Scientist: How does an antibody grip a mostly helical surface that mixes greasy side chains with amides that need hydrogen-bond partners? Our target is a YdhG-like domain-containing protein from Chitinophagaceae.

Target sequence: MALSKHIHNPESVTAFIQNLAPEFALLITAVRQTILNADPRIGEHIKWNAPSFFYIGALPAFDAKTYQRDLLVIHTQKDIALLIFPTGDRIPDSRGILEGNYTDGRRMITIHNMQELQEKAKDLQALIQLWIQEITAKL

Starting antibody Fv, numbered sequentially along each chain: VH: EVQLVESGGGLIQPGGSLRLSCAASGLTLILNDMSWVRQAPGKGLEWVSVLHLVFGPKYAGSVKGRFTISRDNSKNTLYLQMNSLRAEDTAVYYCARLKANSSFDVWGQGTTVTVSS VL: DIQMTQSPSSLSASVGDRVTITCRASQSVSSALNWYQQKPGKAPKLLIYAASYLGSGVPSRFSGSGSGTDFTLTISSLQPEDFATYYCQQGKRGSGITFGPGTKVDIK

Predicted structure:
């Protein structure tokens, strides 16, 4: 059934990372693994010309074109990992780790290096779990 | 194309020490979570240790304090230092890549450790 | 630690039979449940990850189902090359990794 827009494609993400400078590739790989480790139902592919992550499980079929399935994209310009959540405003963020106040609902998390990732990793994974709960609440 | 090759197994007396090696080709160890899994003769699989890229080393309770997992990035080689060996440590030891989805998708052929007096 | 059990411990079946193996976790592992095939003298091979997704190169006669504590591996039509021992493994985040005790499948 399903359109092929959200097909788990780890090879494409690996190819993207292989074209980055070595130290930056290590950071992006670590961020990638942290995101995927949050739940086995998170898939990855290239969207928005960058590593992008989405929910691979079933969702209600009649939801609109509102990025319901998309978790986040990693922007890699400027040699930092900028995680952009297209629907970040819908995630309960009790620990206040999401950045930005865009009216379109997008939110961000900025990660500059491995140490910062290690400090934020558990909160990022908890946020992803809350996102999954939010998108699957009415199934 | 991805290969993991274990070595360093052998016969050792109880209380002894042994270091296992896992040479990787076709993958870069610093970019992957890596694990040791063992299997005693005629028994099932038992997870031993993992070296997480972000979270660092973790150990099964049965080996904690006696075994140390580490890697040498310049040699692309994973290690398991085993100290204070016991008869129940007798097993084939596998090196394996742990995917972020918690599965082990690449395995070596194993190296045999026999702890016997 | 999360204890894993498997049923049956062994079985014999004919080529073409439908084979079902169950795995039970002592507490919920959500979908973090994987299945492996191991033939004598060989390393394990990943069959199923995330409860129901086929590993690379795994034939479609293998399928997995379940979530939480109860999981099933099914071989829809047993082939001669399916003689092996099958292990489940939980990988719940924050827990240590544990394998089930295995199910030996003999072909008659």
């Amino acid at each position: 059934m399903a359109l092929s827009k959200h097909i788990h494609n780890p090879e494409s993400v690996t190819a993207f990372i292989q074209n980055l400078a070595p130290e930056f590739a290590l950071l992006i790989t670590a961020v990638r693994q942290t995101i995927l480790n949050a739940d086995p139902r998170i898939g990855e592919h290239i969207k928005w010309n960058a590593p992008s992550f989405f929910y691979i499980g079933a969702l209600p079929a009649f939801d609109a074109k509102t990025y319901q399935r998309d978790l986040l994209v990693i922007h890699t310009q400027k040699d930092i990992a900028l995680l952009i959540f297209p629907t970040g405003d819908r995630i309960p963020d009790s620990r206040g780790i999401l950045e930005g106040n865009y009216t379109d609902g997008r939110r961000m998390i900025t990660i500059h290096n491995m140490q910062e990732l290690q400090e934020k990793a558990k909160d990022l994974q908890a946020l992803i779990q809350l996102w999954i709960q939010e998108i699957t609440a009415k199934l | 194309e991805v290969q993991l090759v274990e070595s360093g197994g052998g016969l050792i007396q109880p209380g002894g020490s042994l270091r296992l090696s896992c040479a990787a080709s076709g993958l870069t160890l610093i970019l992957n979570d890596m694990s040791w899994v063992r299997q005693a003769p005629g028994k099932g699989l038992e997870w031993v240790s993992v070296l997480h890229l972000v979270f660092g080393p973790k150990y099964a309770g049965s080996v904690k304090g006696r075994f140390t997992i580490s890697r040498d990035n310049s040699k692309n080689t994973l290690y398991l230092q085993m100290n204070s060996l016991r008869a129940e440590d007798t097993a084939v030891y596998y090196c394996a890549r742990l995917k972020a989805n918690s599965s082990f998708d690449v395995w070596g052929q194993g190296t045999t450790v026999t702890v016997s007096s | 630690d999360i204890q894993m059990t498997q049923s049956p411990s062994s079985l014999s079946a004919s080529v073409g039979d439908r084979v079902t193996i169950t795995c039970r976790a002592s507490q919920s592992v959500s979908s973090a449940l994987n299945w492996y095939q191991q033939k004598p003298g060989k390393a394990p091979k990943l069959l199923i990850y995330a409860a129901s997704y086929l590993g690379s190169g795994v034939p479609s006669r293998f399928s997995g189902s379940g979530s939480g504590t109860d999981f099933t591996l099914t071989i829809s039509s047993l082939q001669p090359e399916d003689f092996a021992t099958y292990y489940c493994q939980q990988g719940k985040r924050g827990s240590g990794i544990t394998f089930g005790p295995g199910t030996k499948v003999d072909i008659k």

Colleague: Shape and polarity both have to match. All structures and binding effects here are computed estimates, untested by experiment.

Scientist: Heavy-chain Asn32 grazes target Gln33. Heavy-chain Ala100 packs against target Gln33, Leu36 and Asn37, its backbone hydrogen-bonding to Asn37. Before I order N32M with A100S, does the pair hurt binding?

Colleague: Yes, predicted binding suffers badly, and no reliable pose emerges. Serine may bring an unsatisfied hydroxyl into a snug spot, but either replacement could be responsible.

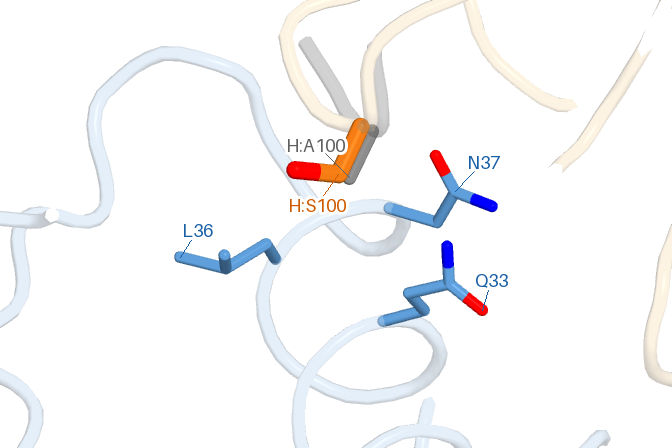
Heavy-chain A100S beside target Gln33, Leu36 and Asn37, with the old side chain gray, the new one orange and target residues blue. Each close-up shows one of several predicted models, with close polar atoms joined by dashes; the text goes by what most predictions agree on, which may be fewer bonds.

Scientist: Heavy-chain Val54 rests on target Ala30, Leu117 and Gln118, while light-chain Ser30 brushes target Arg41. Would heavy-chain V54A with light-chain S30K strengthen the grip?

Colleague: No, the modeled grip weakens greatly, and the placement becomes uncertain. Alanine offers less hydrophobic surface, and lysine puts positive charge near an arginine. Both could contribute.

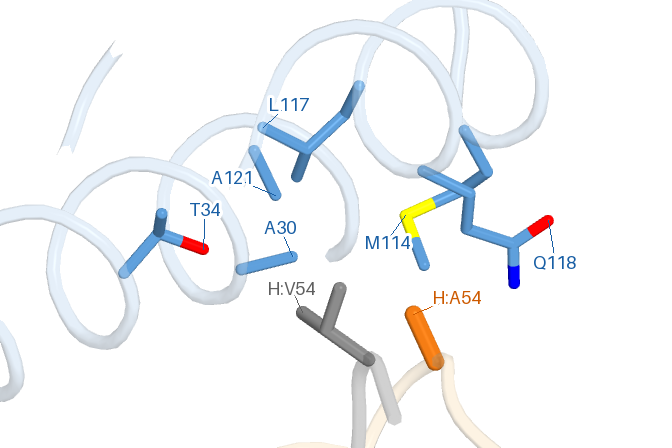
Heavy-chain V54A, laid onto the baseline pose, with target Ala30, Leu117, Gln118 and Ala121.

Scientist: Light-chain Ala50 sits against target Pro40. Does A50S raise, lower or preserve binding?

Colleague: It lowers predicted binding sharply, leaving no dependable pose. Proline's nonpolar ring suits a methyl group and probably cannot repay a hydroxyl for the water it loses.

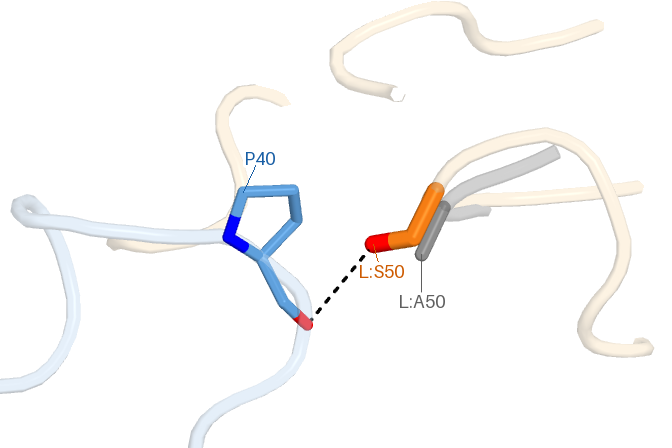
Light-chain A50S beside target Pro40.

Scientist: Light-chain Tyr49, in the framework, just reaches target His8. Would Y49F count as affinity maturation?

Colleague: No, it erodes predicted affinity. Phenylalanine keeps no consistent target contact, although light-chain Arg93 gains a hydrogen bond to target Gln125. The tyrosine hydroxyl seems useful, though so faint a contact hardly explains why.

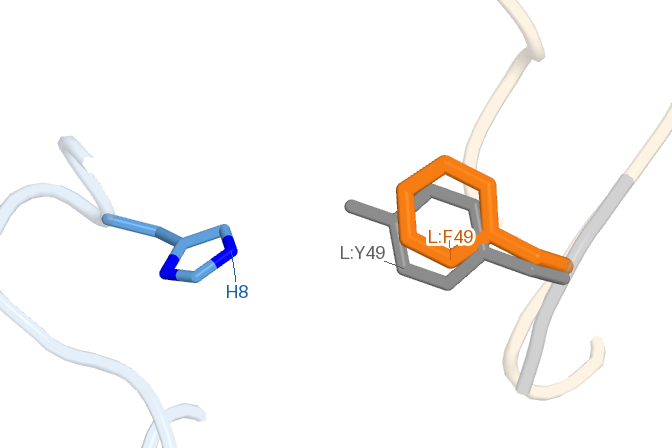
Light-chain Y49F near target His8.

Scientist: Heavy-chain Leu31 packs on target Leu26 and Thr29, and light-chain Arg93 on target Gln125. With heavy-chain L31M and light-chain R93L, is binding stronger or weaker?

Colleague: Stronger, by prediction, and this mutant becomes the baseline. Both new residues keep the old partners. Flexible methionine may settle better against the helix, or leucine may pack without the cost of partly burying a charge. The credit can't be divided.

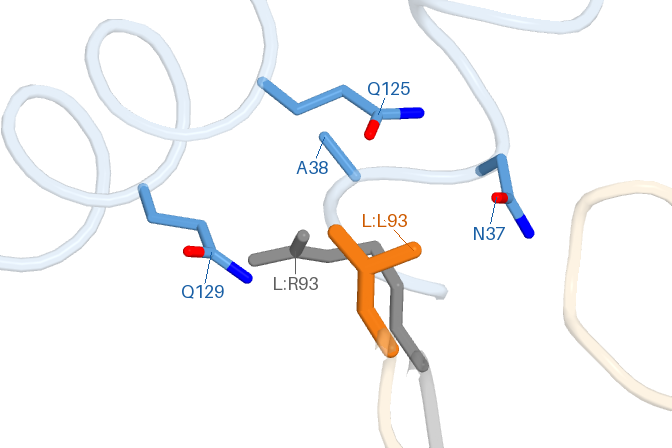
Light-chain R93L with target Asn37, Ala38, Gln125 and Gln129.

Scientist: Heavy-chain Leu53 lies on target Thr29 and Ala30, and light-chain Tyr49 still skims target His8. Imagine the baseline with heavy-chain L53F and light-chain Y49H. How would affinity compare?

Colleague: Expected affinity is far lower, with no trustworthy pose. A rigid phenyl ring may crowd the helix, though losing the tyrosine could also matter.

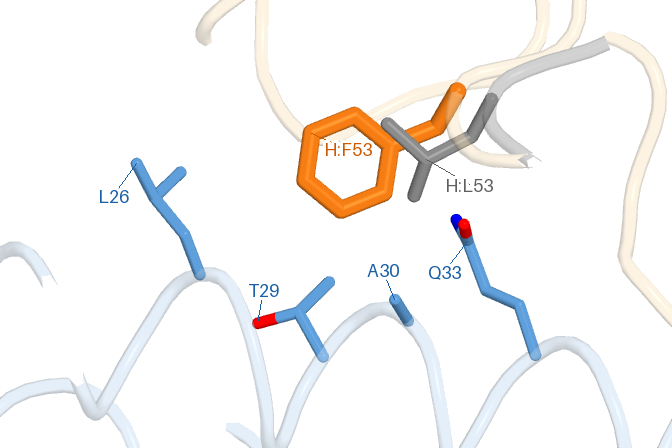
Heavy-chain L53F with target Leu26, Thr29, Ala30 and Gln33.

Scientist: Heavy-chain Ala100 holds target Gln33, Leu36 and Asn37, and heavy-chain Asn101 leans on target Pro40. Would ordering A100G with N101T cost us binding?

Colleague: Yes, a great deal in the model. Gly100 only grazes its partners and loses the hydrogen bond, while Thr101 stays on Pro40. Light-chain Leu93 gains target Asn37, but heavy-chain Met31 and Leu53 lose target Leu26 and Ala30, respectively. The altered loop may shift the whole antibody, through either replacement or both.

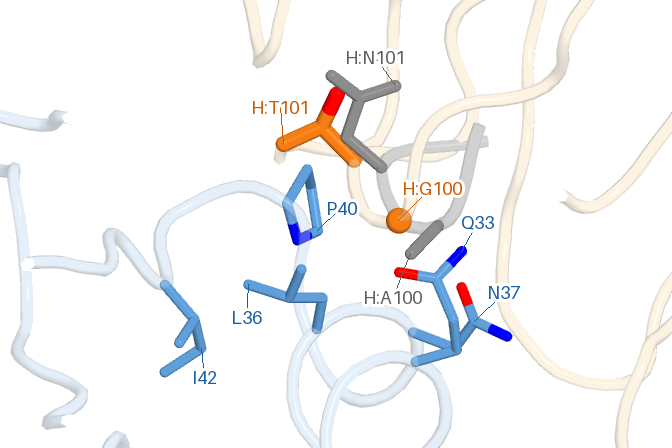
Heavy-chain A100G and N101T with target Gln33, Leu36, Asn37 and Pro40.

Scientist: Take heavy-chain Ala100, by target Leu36 and Asn37, and light-chain Ala50, on target Pro40. Would A100M with A50M tighten the hold?

Colleague: No, the computed hold is much weaker, and the antibody finds no convincing position. Both alanines already touch the target, so methionine probably lacks room at one site or both.

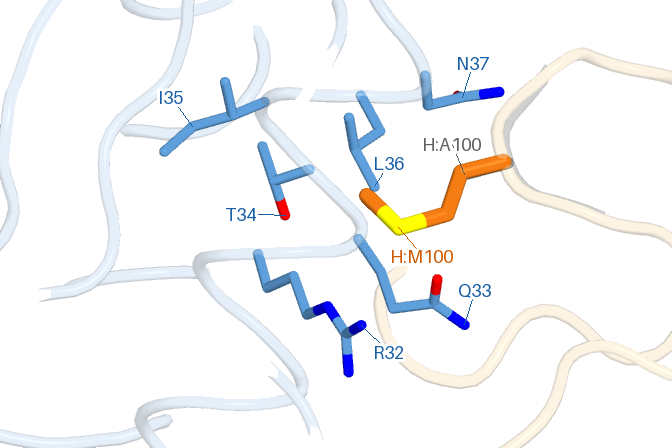
Heavy-chain A100M, laid onto the baseline pose, with target Gln33, Leu36 and Asn37.

Scientist: Light-chain Ser30 now hydrogen-bonds to target Arg41, and light-chain Leu93 packs on target Gln125. Which way do S30Y and L93Q together move binding?

Colleague: Steeply down in the prediction, with the pose unresolved. Tyrosine cannot put its hydroxyl where serine does, and glutamine makes a nonpolar contact polar. Either might disturb the fit.

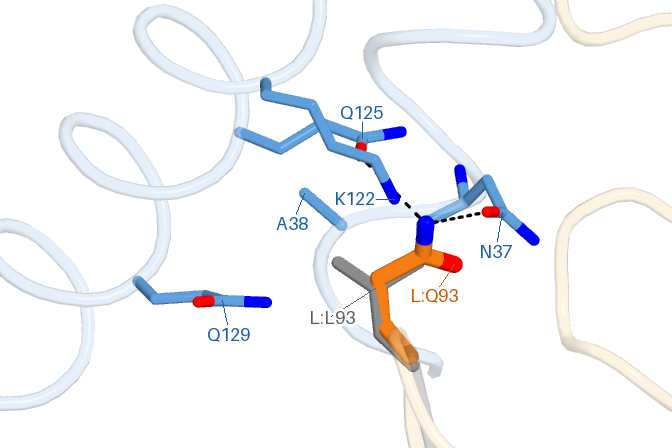
Light-chain L93Q with target Asn37, Lys122, Gln125 and Gln129.

Scientist: Back to heavy-chain Ala100, against target Gln33, Leu36 and Asn37, and light-chain Ala50, against target Pro40. Would A100Q with A50I mature affinity?

Colleague: No, predicted affinity falls heavily, and no pose is credible. The chemistry differs from the methionine pair, yet both residues again grow, which suggests crowding.

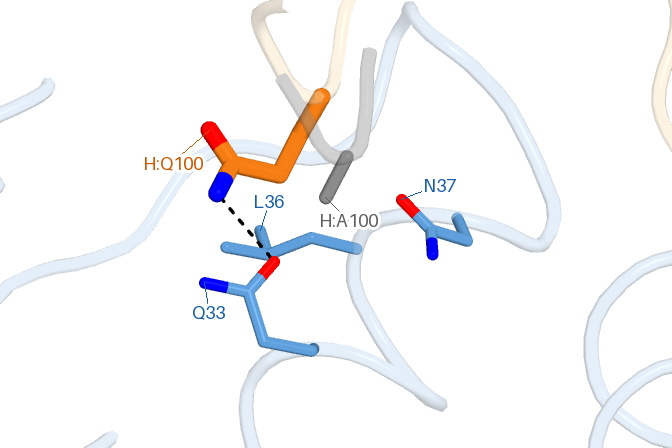
Heavy-chain A100Q beside target Gln33, Leu36 and Asn37.

Scientist: Light-chain Ser30 has its bond to target Arg41, and light-chain Leu93 its contact with target Gln125. Pick the word for S30G with L93D: stronger or weaker?

Colleague: Weaker, as modeled. Neither new residue stays in touch with the target. Glycine has no hydroxyl to offer, and short, charged aspartate probably prefers water to leucine's packing role.

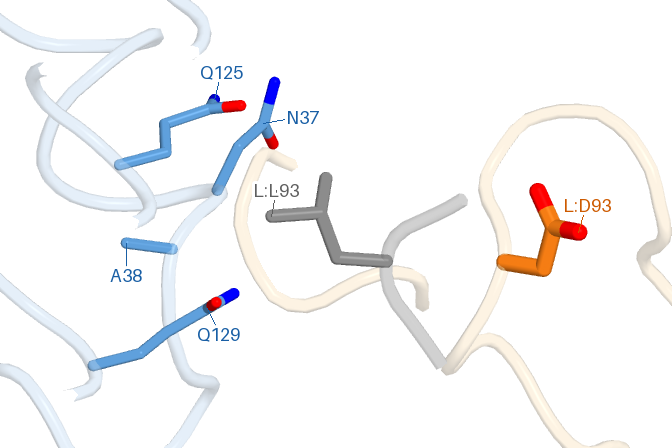
Light-chain L93D with target Asn37, Ala38, Gln125 and Gln129.

Scientist: Heavy-chain Ser102 has no lasting target contact. If only S102R differs from the baseline, how does affinity compare?

Colleague: Predicted affinity is roughly unchanged, so the baseline stays. Arginine brushes target Asn37, and light-chain Leu93 gains packing there. The new charge probably remains mostly in water, costing and adding little.

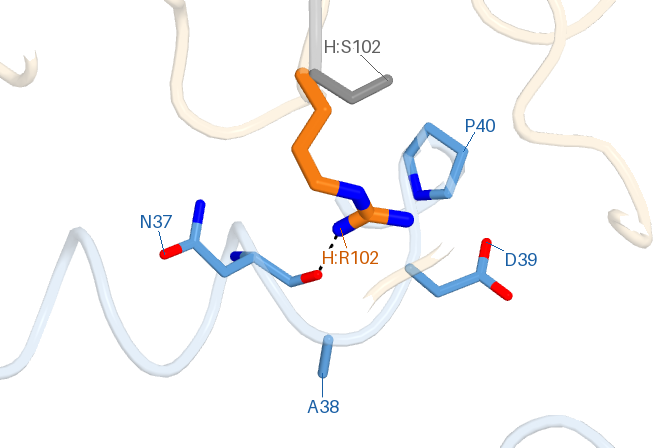
Heavy-chain S102R near target Asn37, Ala38, Asp39 and Pro40.

Scientist: Heavy-chain Asp33 only just meets target Gln33. Before D33E goes on the order sheet, does it hurt binding?

Colleague: No, it is predicted to help, and it joins the baseline. Glutamate packs against Gln33, and heavy-chain Leu53 trades target Ala30 for that same glutamine. The extra methylene likely supplies reach while keeping the charge.

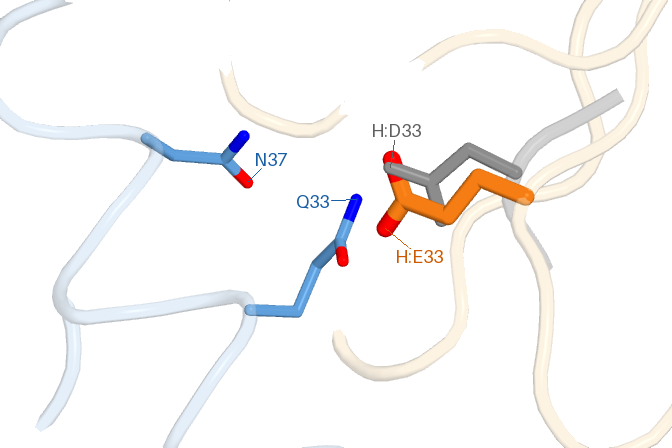
Heavy-chain D33E with target Gln33 and Asn37.

Scientist: Heavy-chain Ala100 now packs on target Gln33 and Leu36, with its backbone bonded to target Asn37. Heavy-chain Ser102 has no regular partner. Would A100G with S102R strengthen the grip?

Colleague: Yes, the predicted grip strengthens, and both carry forward. Gly100 gives up the packing but keeps the bond and adds a backbone-to-backbone hydrogen bond with Asn37, which Arg102 only skims. Glycine may let the loop approach more closely. Yet it fares poorly alongside N101T, and S102R alone is neutral, both before D33E, so the gain may depend on the combination.

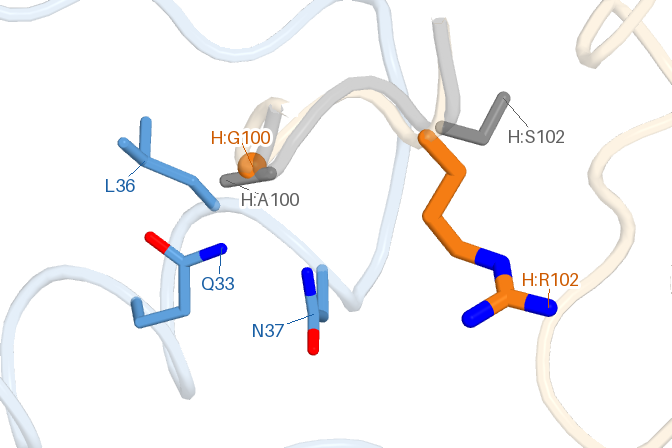
Heavy-chain A100G and S102R with target Gln33, Leu36 and Asn37.

Scientist: Light-chain Tyr53 lies against target Ile56. Does Y53F raise, lower or preserve binding?

Colleague: It preserves predicted binding, and the baseline keeps tyrosine. Phenylalanine packs on Ile56 too, so the ring apparently does the work.

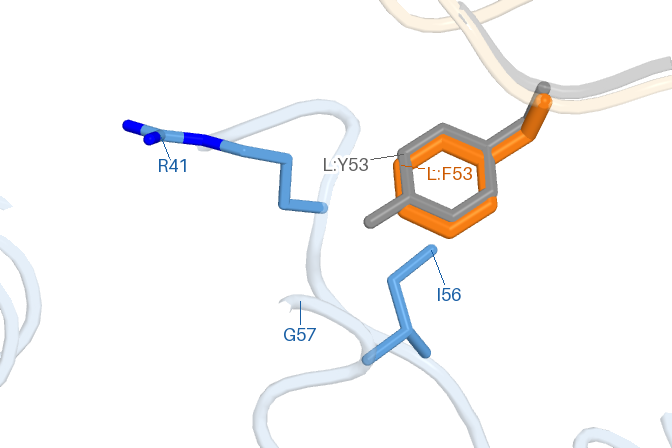
Light-chain Y53F with target Arg41, Ile56 and Gly57.

Scientist: Heavy-chain Ile30 contacts target Leu26, and light-chain Leu93 now spans target Asn37 and Gln125. Is heavy-chain I30W with light-chain L93H affinity-maturing?

Colleague: No, computed affinity drops markedly. Tryptophan covers target Ala25 and Leu26, while histidine packs on Gln125 and hydrogen-bonds to it and to target Gln129. But heavy-chain Met31 leaves target Ala25, Leu26 and Thr29 for Thr14, Ile17 and Gln18. The bulky ring may displace its neighbor, though histidine could share the blame. New contacts need not make up for a rearranged interface.

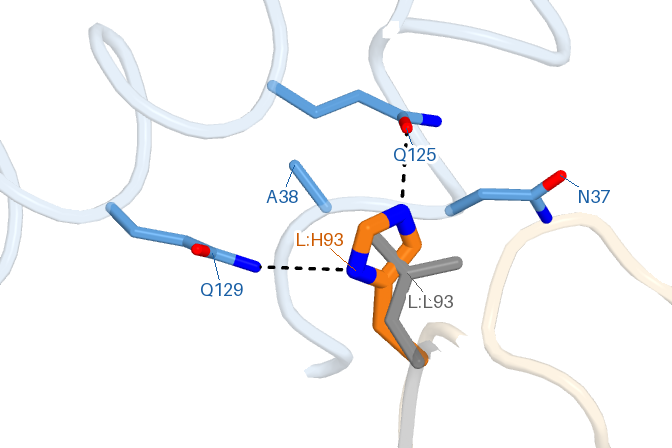
Light-chain L93H with target Asn37, Ala38, Gln125 and Gln129.

Scientist: Light-chain Tyr49 lightly touches target His8 and Pro40. With Y49D, is binding stronger or weaker?

Colleague: Much weaker, in the prediction. Aspartate makes no persistent contact. Since phenylalanine also falls short, tyrosine's ring and hydroxyl together may support this edge of the interface.

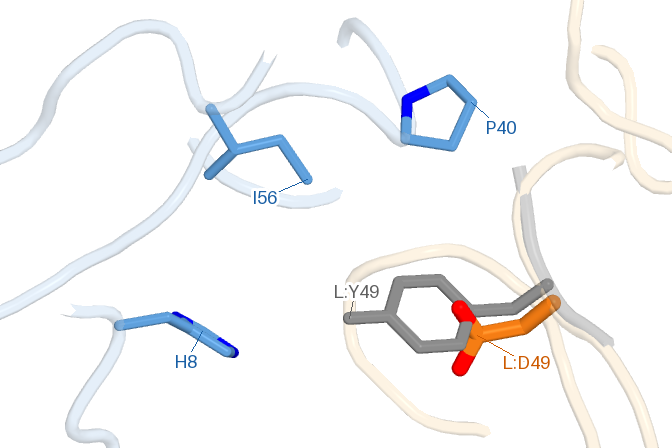
Light-chain Y49D with target His8, Pro40 and Ile56.

Scientist: Which design comes out best overall?

Colleague: The one with heavy-chain L31M, D33E, A100G and S102R plus light-chain R93L. It is predicted to bind far better than the start, with a confidently modeled interface.

Its sequence: VH: EVQLVESGGGLIQPGGSLRLSCAASGLTLIMNEMSWVRQAPGKGLEWVSVLHLVFGPKYAGSVKGRFTISRDNSKNTLYLQMNSLRAEDTAVYYCARLKGNRSFDVWGQGTTVTVSS VL: DIQMTQSPSSLSASVGDRVTITCRASQSVSSALNWYQQKPGKAPKLLIYAASYLGSGVPSRFSGSGSGTDFTLTISSLQPEDFATYYCQQGKLGSGITFGPGTKVDIK

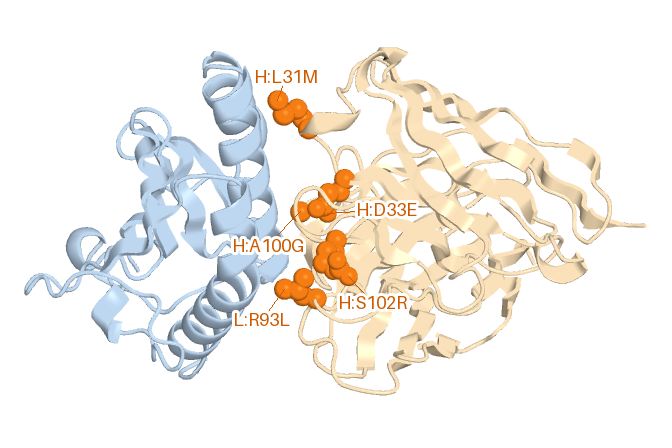
The final complex, target pale blue and antibody pale orange, with side chains that differ from the start as orange spheres.

Scientist: So what does this target want from a binder?

Colleague: The predictions favor close-fitting hydrophobic contacts around a polar center. Heavy-chain Ile30, Met31 and Leu53 cover the helix from target Ala25 to Gln33. Heavy-chain Val54 and Phe55 cover target Leu117, Gln118, Ala121 and Lys122. In the center, heavy-chain Glu33 is long enough to hydrogen-bond to target Gln33, and heavy-chain Gly100, with Asn101 and Arg102 beside it, presents backbone to target Asn37.

On the light chain, they favor small, nonpolar Ala50 against target Pro40, an aromatic ring at 53 against target Ile56, leucine at 93 against target Asn37 and Gln125, and keeping Ser30 and Tyr49. They argue against enlarging heavy-chain 100 or light-chain 50, a hydroxyl at light-chain 50, large rings at heavy-chain 30 or 53, and polar residues at light-chain 93. Apart from the light-chain 49 and 50 single mutants, those warnings come from paired replacements and are less certain.